# A Minibinder for a PPM-Type Phosphatase Domain

The target is a PPM-type phosphatase domain-containing protein from Chloroflexota.

Target sequence: MAIYQRAQADGTEMGTTLTAALVINMRAYIVNVGDSRTYLFRDSAGLIQITRDHSLVASLVAFGQITPDEIYTHPDRSKIYRSLGQGDELHVDSFAIDLQPHDRLLLCSDGLWEMVRDPAIERVVRANDNPSVLCDRLVQMALRGGGCDNISVVVAEV

Starting binder, a minibinder: MKRYKVLGLEVDKEDPNIHKVKVRNEEGKEKTVVINVPPDHQKLSAEEKLEHLLPAAAMALAMYDGEPVALEVSEETYQEMKKIVANQ

This is the structural model for those sequences.
């Protein structure tokens, strides 16, 4: 099963951001670049961000200059430092995770997670509904939270 | 579906978490997929490392090309890649 999300970063001159997962034999192979995100939802563990954002604000949090909550309000929150690349070099982060039955993968652009915070995302993806309903609900929440042009959401249940 | 031949792998001399998979498309054009792996990747066996790296390279190329990608790896190249990641 192959699932992916690809977006152009808003408010920057950076190229394509992406997040992708390939599921084989209950293992997900994940690639990511930029500030698109892949999350794992597991009922016993909640919502877990698998990928690391390639953004200025994520670096500021890592260096202790701002709090994690300030990621969502910082004036430079759309600035990224890495994209897929062009020409003869492509750049990605890679991850591999073991899956359990009923795990859900959420792949999204910043149009979702800037508008819908992790606790609200978790409440939606925990619901006993099919993935397409969950996606529609998340998109509507992002639109109500501020509306932006690049809302991309993919939910897959294992 | 696009096909790429895997030419080899190198590990960055300054950052052991950066692995570069070199490929060539059917037109003879070469590309490098630069893959940043998590720090615990080094605990994997050589086979497990390649099971991580080869799909990551294929997915990055597929996203770039906008269509599915198949990687072709000769046995000789695969064994060379195993030796390279085993020396980590």
């Amino acid at each position: 099963m192959a699932i992916y999300q690809r977006a152009q970063a808003d408010g920057t001159e950076m190229g394509t951001t992406l997040t992708a997962a390939l599921v084989i034999n209950m293992r997900a192979y994940i690639v990511n670049v930029g500030d698109s995100r892949t999350y794992l939802f597991r009922d016993s563990a909640g919502l877990i961000q698998i990928t690391r954002d390639h953004s200025l604000v994520a670096s500021l949090v890592a260096f202790g200059q701002i709090t994690p909550d300030e990621i969502y309000t910082h004036p430079d929150r759309s600035k990224i430092y890495r994209s897929l690349g062009q020409g003869d070099e492509l750049h990605v982060d890679s991850f591999a995770i073991d899956l359990q039955p009923h795990d859900r993968l959420l792949l999204c652009s910043d149009g979702l997670w800037e508008m819908v915070r992790d606790p609200a995302i978790e409440r939606v993806v925990r619901a006993n509904d099919n993935p397409s309903v969950l996606c529609d609900r998340l998109v509507q929440m992002a639109l109500r939270g501020g509306g932006c042009d690049n809302i991309s959401v993919v939910v897959a249940e294992v | 579906m696009k096909r790429y031949k895997v030419l080899g792998l190198e590990v960055d001399k300054e950052d052991p978490n950066i692995h570069k998979v070199k490929v060539r498309n059917e037109e003879g054009k070469e590309k490098t997929v630069v893959i940043n792996v998590p720090p615990d990747h080094q605990k994997l066996s050589a086979e497990e490392k390649l099971e991580h790296l080869l799909p990551a390279a294929a997915m990055a190329l597929a996203m770039y090309d906008g269509e599915p990608v198949a990687l072709e790896v000769s046995e000789e190249t695969y064994q060379e890649m195993k030796k390279i990641v085993a020396n980590q």

The structures and binding outcomes here are all computed from predicted interfaces; none has been measured in a laboratory.

## Helix 2 beside the target's Y29

Problem: Position 55 lies in helix 2 of the binder, where P55 packs against the target's Y29. Should P55→I go into the affinity-maturation round?

Solution: Yes; it is predicted to boost binding, so I55 is carried forward. The new side chain still packs on the target's Y29. Nearby, the binder's M63 adds packing on the target's R6, while the binder's K31 gives up its packing on D88. Isoleucine is bulkier than proline and just as apolar, so it may cover the aromatic Y29 more fully.

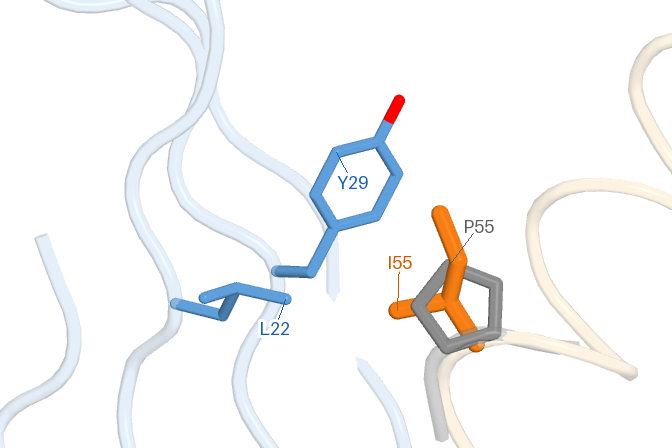
Close-up of P55→I, with the old side chain in gray, the new one in orange and the target's L22 and Y29 in blue. Dashes in these pictures mark polar contacts in a single prediction; the discussion ignores those that don't recur across predictions.

## Strand 3 and the binder's outer surfaces

Problem: I'm planning to introduce V34→I, Y64→A and Y78→R together. In strand 3, the binder's V34 pairs backbone to backbone with the target's L90 and V92, and its side chain packs on H91. In helix 2, Y64 packs on the target's L90. In helix 3, Y78 has no steady contact with the target. What happens to binding?

Solution: Binding is predicted to increase, and all three replacements are carried forward. I34 keeps the strand pairing and the packing on H91. A64 packs on the target's L84 as well as L90, and R78 still has no steady contact. Elsewhere in the binder, K29 forms a salt bridge with the target's D88, V33 packs on L90, and K31 packs on D88 but loses its hydrogen bond to the backbone of G87. The smaller alanine may relieve crowding near L84 and L90, but the replacements arrive together, so none can be credited alone.

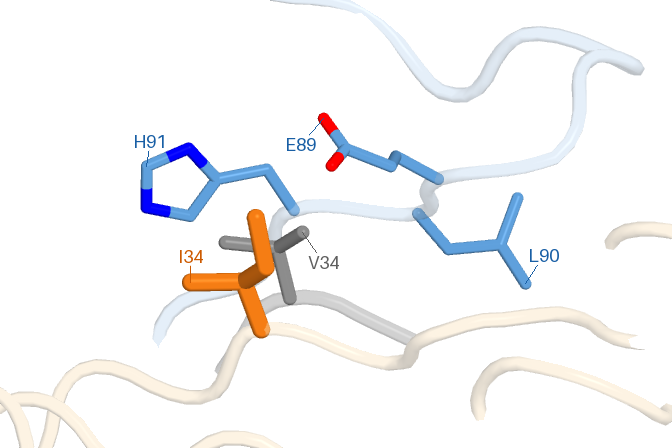
Close-up of V34→I with the target's E89, L90 and H91.

Problem: Consider R3→I, in strand 1 of the binder, where R3 has no steady contact with the target. Does it raise, lower, or preserve binding to the target?

Solution: It is predicted to preserve it, and the best design so far keeps R3. The new I3 has no steady contact either. Trading a charged side chain for an apolar one probably matters little to binding when neither meets the target.

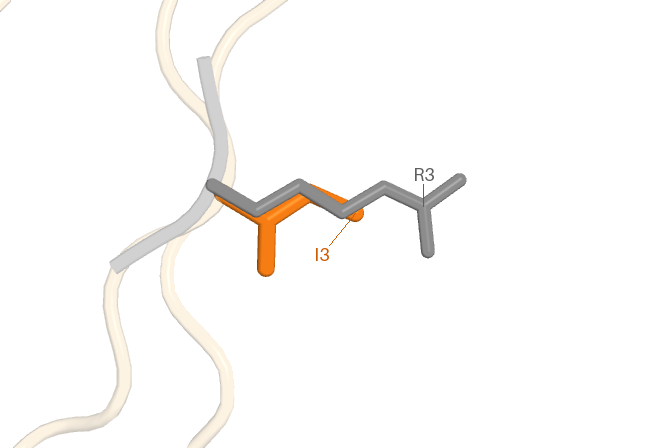
Close-up of R3→I, where no target residue is close enough to be drawn.

Problem: Were the binder to carry H41→F, K43→Q and I55→V, how would it fare against the target relative to the best design so far? H41 and K43, both in helix 1, have no steady target contact, while I55 in helix 2 packs on the target's Y29.

Solution: Likely on par, by prediction, so the set is not carried forward. V55 still packs on Y29, and F41 and Q43 stay clear of the target. Around them, the backbone of the binder's N36 hydrogen-bonds to the target's S94 and E51 packs on Y29, while V33 loses its packing on L90 and H52 loses its packing on Y29 and A96. Valine is apolar and branched like isoleucine, which may be why it serves at position 55.

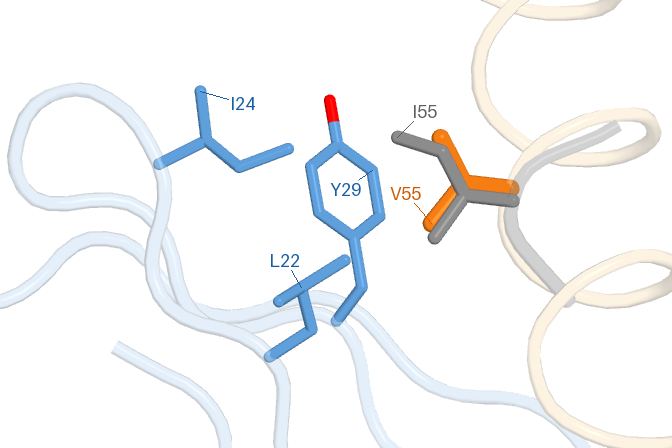
Close-up of I55→V with the target's L22, I24 and Y29.

Problem: Now take H41→F by itself. H41 sits in helix 1 without a steady target contact. Does this replacement undermine what the best design so far already does well against the target?

Solution: No, it is predicted to keep pace, and H41 stays. F41 does not reach the target. Even so, the modelled interface shifts: the backbone of the binder's N36 hydrogen-bonds to S94, V33 no longer packs on L90, and H52 no longer packs on Y29 or A96. These gains and losses may roughly cancel; the contacts alone do not settle it.

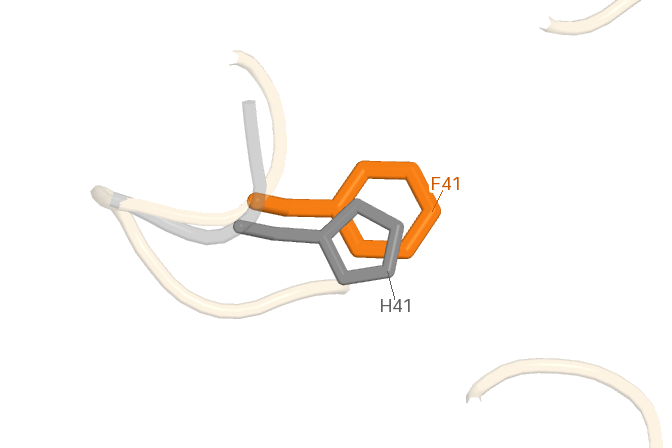
Close-up of H41→F, where no target residue is close enough to be drawn.

Problem: Imagine a version of this binder that differs from the best design so far only by K29→L, I34→T and E51→Q. K29, in strand 3, forms a salt bridge with the target's D88. I34, in the same strand, pairs through its backbone with L90 and V92 and packs on H91. E51, in helix 2, makes only slight contact with Y29. How would its affinity for the target compare?

Solution: Comparable predicted affinity, roughly unchanged, so these replacements are left out. L29 has no steady contact and the salt bridge is gone. T34 keeps both the pairing and the packing on H91, and Q51 still only grazes Y29. Leucine has no charge to offer D88, yet the combination shows no predicted penalty, which suggests that this salt bridge is helpful at most, not essential.

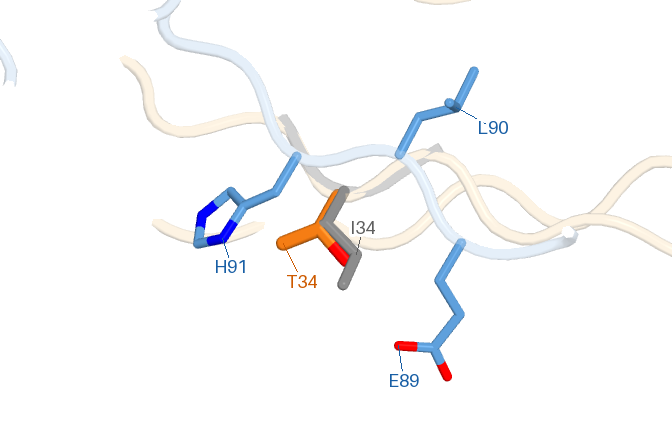
Close-up of I34→T with the target's E89, L90 and H91.

Problem: Should D40→E go into the affinity-maturation round? D40 lies in helix 1 and has no steady contact with the target.

Solution: Optional; predicted binding seems unaffected, and D40 is retained. E40 makes no steady contact either. The two side chains carry the same charge and differ by little in size, so a small effect is unsurprising away from the target.

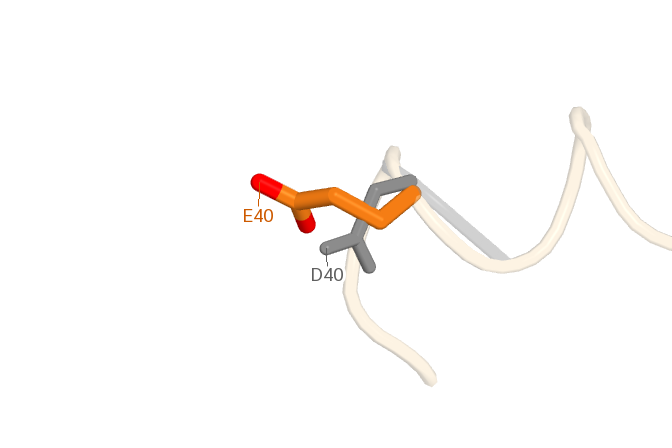
Close-up of D40→E, where no target residue is close enough to be drawn.

## Helix 2 and strand 3 together

Problem: I'm planning to introduce K29→Q, I55→A and M63→Q. The binder's K29 forms a salt bridge with the target's D88, and I55 packs on Y29. M63, in helix 2, packs on Y4 and L18, and its backbone hydrogen-bonds to R6. What happens to binding?

Solution: Binding is predicted to decrease, so the best design so far stands. Q29 has no steady contact. A55 still packs on Y29. Q63 hydrogen-bonds to the target's R6 and packs on R6 and L18, but no longer on Y4. Elsewhere, E51 packs on Y29, H52 hydrogen-bonds to the backbone of F95 and M59 packs on Y4, while V33 loses L90 and N36 loses its hydrogen bond to H91. Helix 2 now offers less apolar surface, with a smaller residue at 55 and a polar one at 63. That may be the cost, though the three changes cannot be separated.

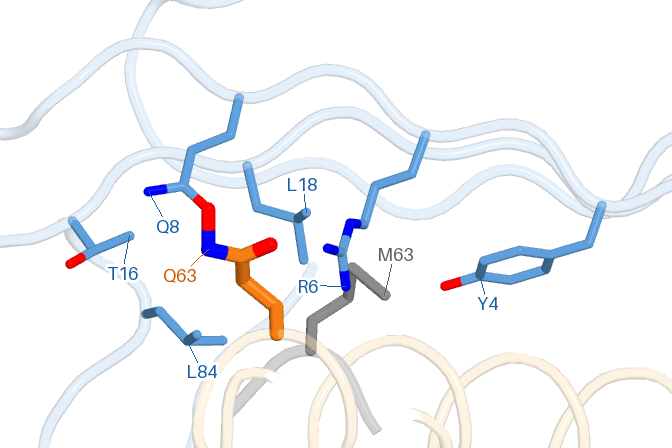
Close-up of M63→Q with the target's Y4, R6, Q8, T16, L18 and L84.

Problem: Consider I55→V alone. I55 packs on the target's Y29. Does it raise, lower, or preserve binding to the target?

Solution: It is predicted to preserve it, and I55 remains. V55 packs on Y29 just as isoleucine does. The side chain is slightly smaller but still apolar, which seems to be enough here.

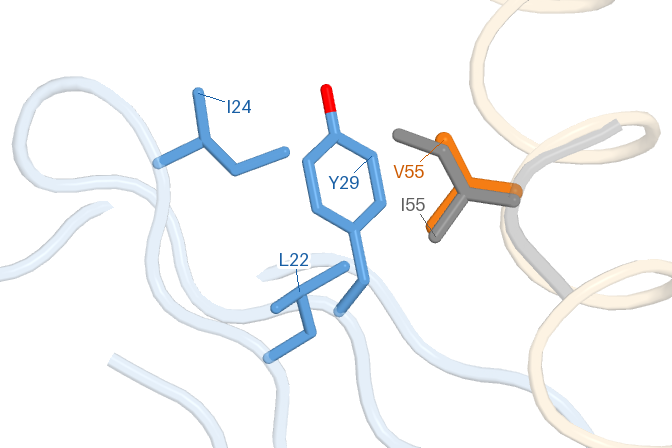
Close-up of I55→V with the target's L22, I24 and Y29.

Problem: Were the binder to carry K83→D, how would it fare against the target relative to the best design so far? K83 is in helix 3, with no steady target contact.

Solution: Likely on par, according to the prediction, and K83 stays. D83 has no steady contact either. Reversing a charge probably has little effect on binding when the residue does not meet the target.

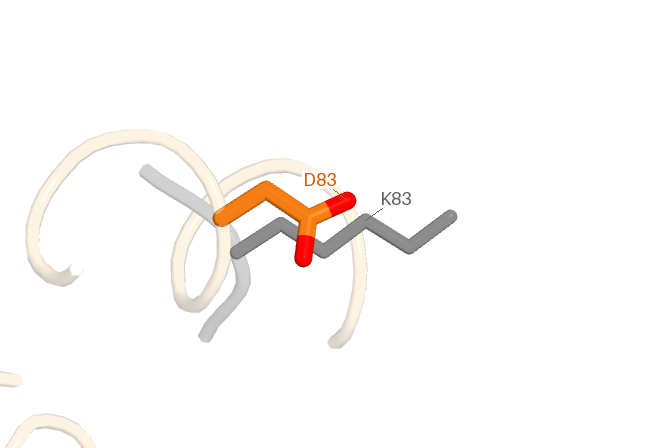
Close-up of K83→D, where no target residue is close enough to be drawn.

Problem: The binder's E30, in strand 3, has only a faint contact with the target's D88. Does E30→K undermine what the best design so far already does well against the target?

Solution: No, it is expected to keep pace, and E30 is kept. Lysine's charge is opposite to that of D88, but K30 touches it as lightly as glutamate did. With so little contact, the better-matched charge may have little to act on.

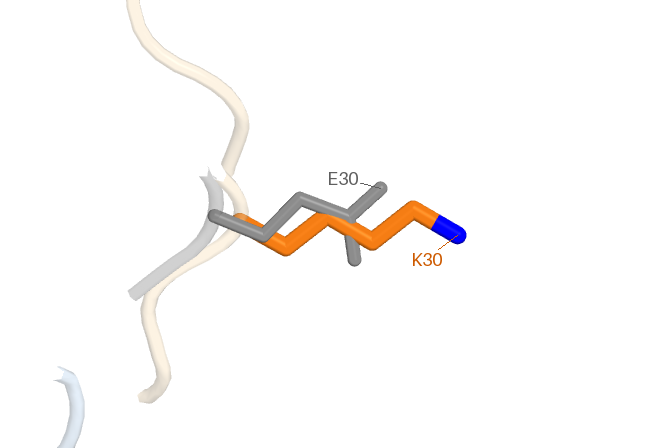
Close-up of E30→K, where no target residue is close enough to be drawn.

Problem: Imagine a version of this binder that differs from the best design so far only by E30→R, A60→Y and G66→W. E30 grazes the target's D88, A60 in helix 2 packs on V92, and G66 in a loop lightly touches R6. How would its affinity for the target compare?

Solution: Comparable predicted affinity, roughly unchanged, so the set is dropped. R30 still only grazes D88. Y60 packs on the target's V33, L84, L90 and V92 and hydrogen-bonds to the backbone of G85, while W66 packs on Y4 and R6. The binder's K31 trades packing on D88 for packing on L90, and I35 packs on V92. In exchange, the binder's V33 loses L90 and N36 loses its hydrogen bond to H91. Large aromatic side chains bring more contact here without a predicted gain, and the contacts do not explain why.

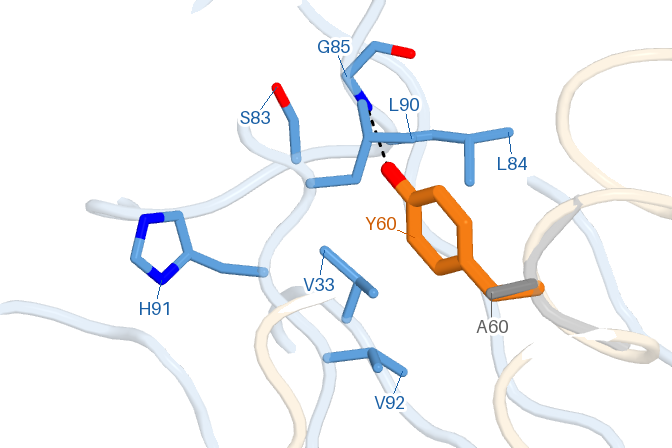
Close-up of A60→Y with the target's V33, S83, L84, G85, L90, H91 and V92.

## The loop after strand 3, and the contacts around it

Problem: Should P38→D go into the affinity-maturation round? P38, in the loop after strand 3, packs on the target's F95.

Solution: Optional; predicted binding seems unaffected, and P38 stays. D38 pairs backbone to backbone with the target's S94 and still packs on F95, but the binder's N36 loses its hydrogen bond to H91. One polar contact gained and another lost may balance out.

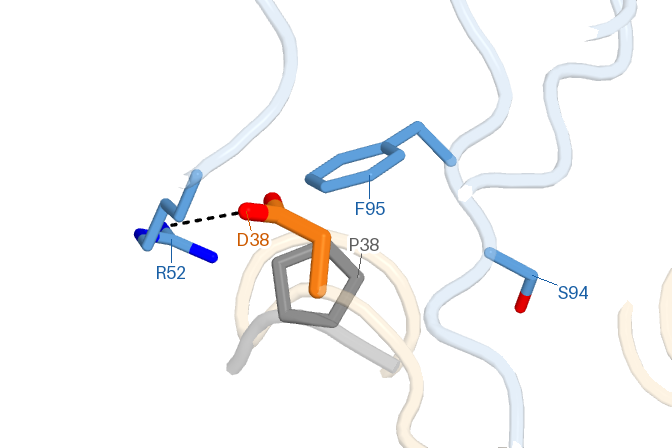
Close-up of P38→D with the target's R52, S94 and F95.

Problem: I'm planning to introduce H52→F. In helix 2, the binder's H52 packs on the target's Y29, S94, F95 and A96, and also hydrogen-bonds to S94. What happens to binding?

Solution: Binding is predicted to decrease, so H52 is kept. F52 packs on the same residues but has lost the hydrogen bond. The backbone of N36 now hydrogen-bonds to S94, and V33 no longer packs on L90. A likely reason is that phenylalanine's stiff, apolar ring cannot replace histidine's polar contact with S94.

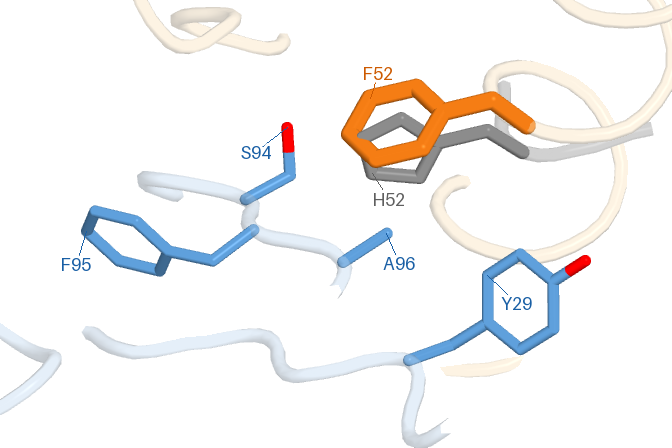
Close-up of H52→F with the target's Y29, S94, F95 and A96.

Problem: Consider M59→W. The binder's M59, in helix 2, packs on the target's A20, A21, L22, Y29 and V31. Does it raise, lower, or preserve binding to the target?

Solution: It is predicted to lower it, and M59 stays. W59 packs on A2, A20, A21, L22 and V31 but no longer on Y29, and N36 loses its hydrogen bond to H91. Tryptophan is much larger and stiffer than methionine, so it may fit this apolar patch less well.

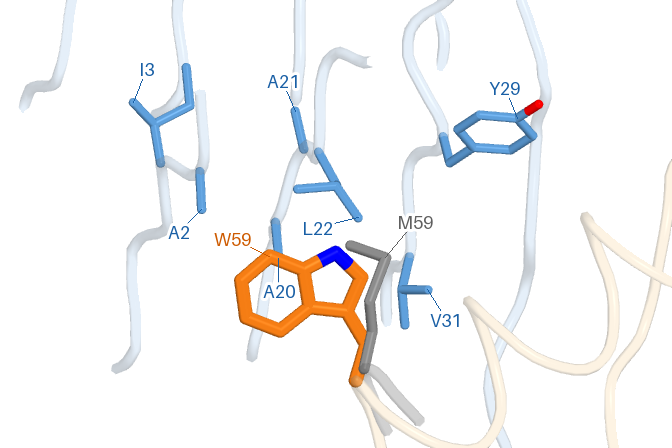
Close-up of M59→W with the target's A2, I3, A20, A21, L22, Y29 and V31.

Problem: Were the binder to carry I34→T alone, how would it fare against the target relative to the best design so far? I34 pairs through its backbone with the target's L90 and V92 and packs on H91.

Solution: Likely on par, by prediction, so I34 remains. T34 keeps the same pairing and packing. Because the pairing runs through the backbone, a smaller, more polar side chain may cost little.

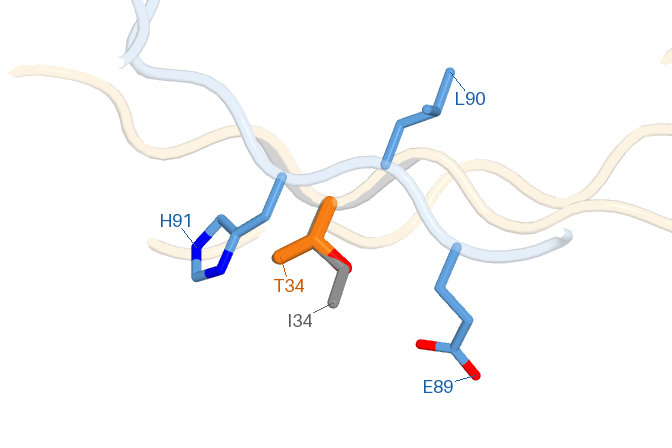
Close-up of I34→T with the target's E89, L90 and H91.

Problem: V37, in the loop after strand 3, lightly touches the target's S94. Does V37→A undermine what the best design so far already does well against the target?

Solution: No, it is predicted to keep pace, and V37 is retained. A37 touches S94 just as lightly, though N36 loses its hydrogen bond to H91. Trimming a side chain that contributes so little contact probably gives up little.

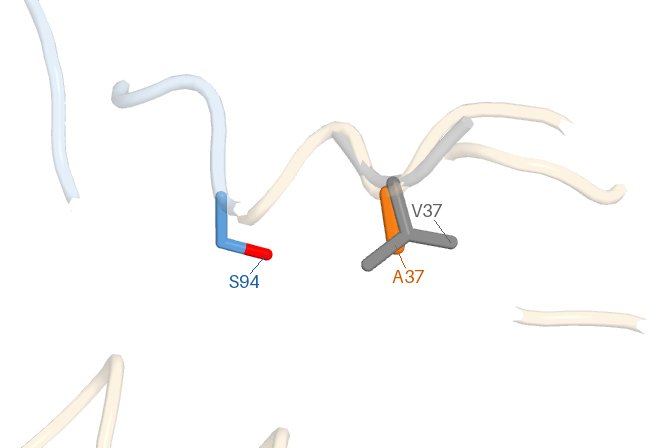
Close-up of V37→A with the target's S94.

Problem: Imagine a version of this binder that differs from the best design so far only by E30→D, H52→M and I55→V. E30 grazes the target's D88, H52 packs on Y29, S94, F95 and A96 and hydrogen-bonds to S94, and I55 packs on Y29. How would its affinity for the target compare?

Solution: Comparable predicted affinity, roughly unchanged, so none of the three is adopted. D30 still grazes D88, and V55 packs on Y29. M52 packs on Y29, F95 and A96 but loses both contacts with S94. E51 packs on Y29, and N36 loses its hydrogen bond to H91. Methionine's flexible chain may suit position 52 better than phenylalanine's ring, but the accompanying changes leave that uncertain.

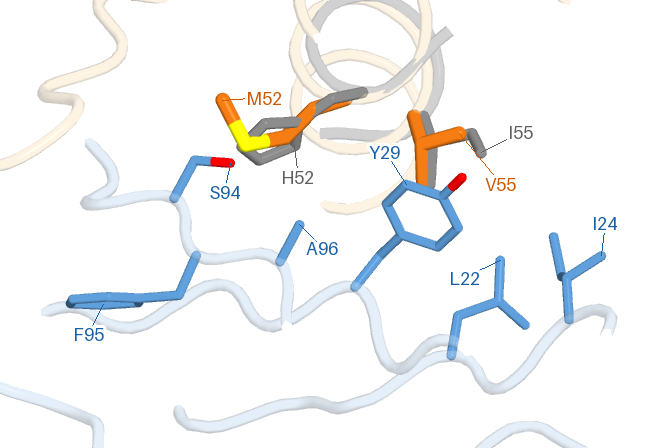
Close-up of H52→M and I55→V with the target's L22, I24, Y29, S94, F95 and A96.

## The whole interface

The overall best is the design from the second round, carrying P55→I, V34→I, Y64→A and Y78→R. It is predicted to bind better than the starting binder.

Best design: MKRYKVLGLEVDKEDPNIHKVKVRNEEGKEKTVIINVPPDHQKLSAEEKLEHLLIAAAMALAMADGEPVALEVSEETRQEMKKIVANQ

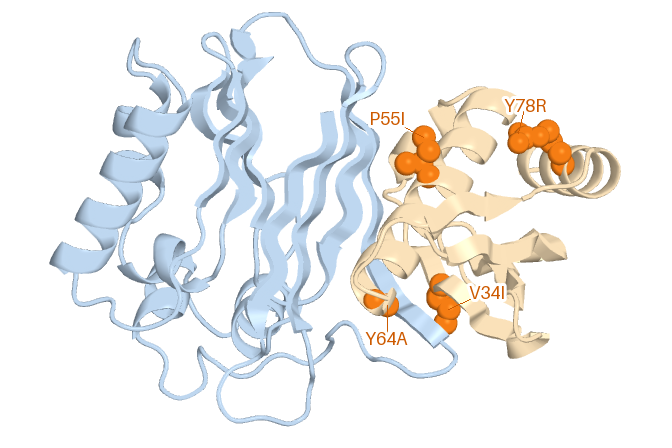
The whole final complex, with the target in pale blue, the binder in pale orange and the side chains that differ from the start as orange spheres.

## What this target wants from a binder

The predictions favor a binder that does two jobs. Its strand 3 pairs with the target's strand from D88 to S94, through the backbones of T32, I34 and N36. Position 34 accepts isoleucine or threonine, so the pairing seems to matter more there than the exact side chain. N36 adds hydrogen bonds to H91 and D93, though the one to H91 disappears in several rounds with no predicted loss. Near D88, a positive charge at 29 makes chemical sense but looks dispensable.

Helix 2 supplies the apolar side. Position 55 favors a branched apolar residue, isoleucine or valine, against Y29. Position 59 favors methionine over tryptophan against A20, A21, L22, Y29 and V31. Methionine at 63 suits Y4 and L18; glutamine there is suspect, but only from a combined round. Small alanines fit at 60 and 64, although tyrosine at 60 is tolerated in combination. At 52, histidine both packs and hydrogen-bonds to S94; phenylalanine is predicted to be worse, and methionine is tolerated in company.

The choices to avoid, then, are a bulky ring at 59, phenylalanine at 52, and stripping apolar surface from 55 and 63 together. Positions 3, 40, 41 and 83 do not meet the target, and replacements there are predicted to change little.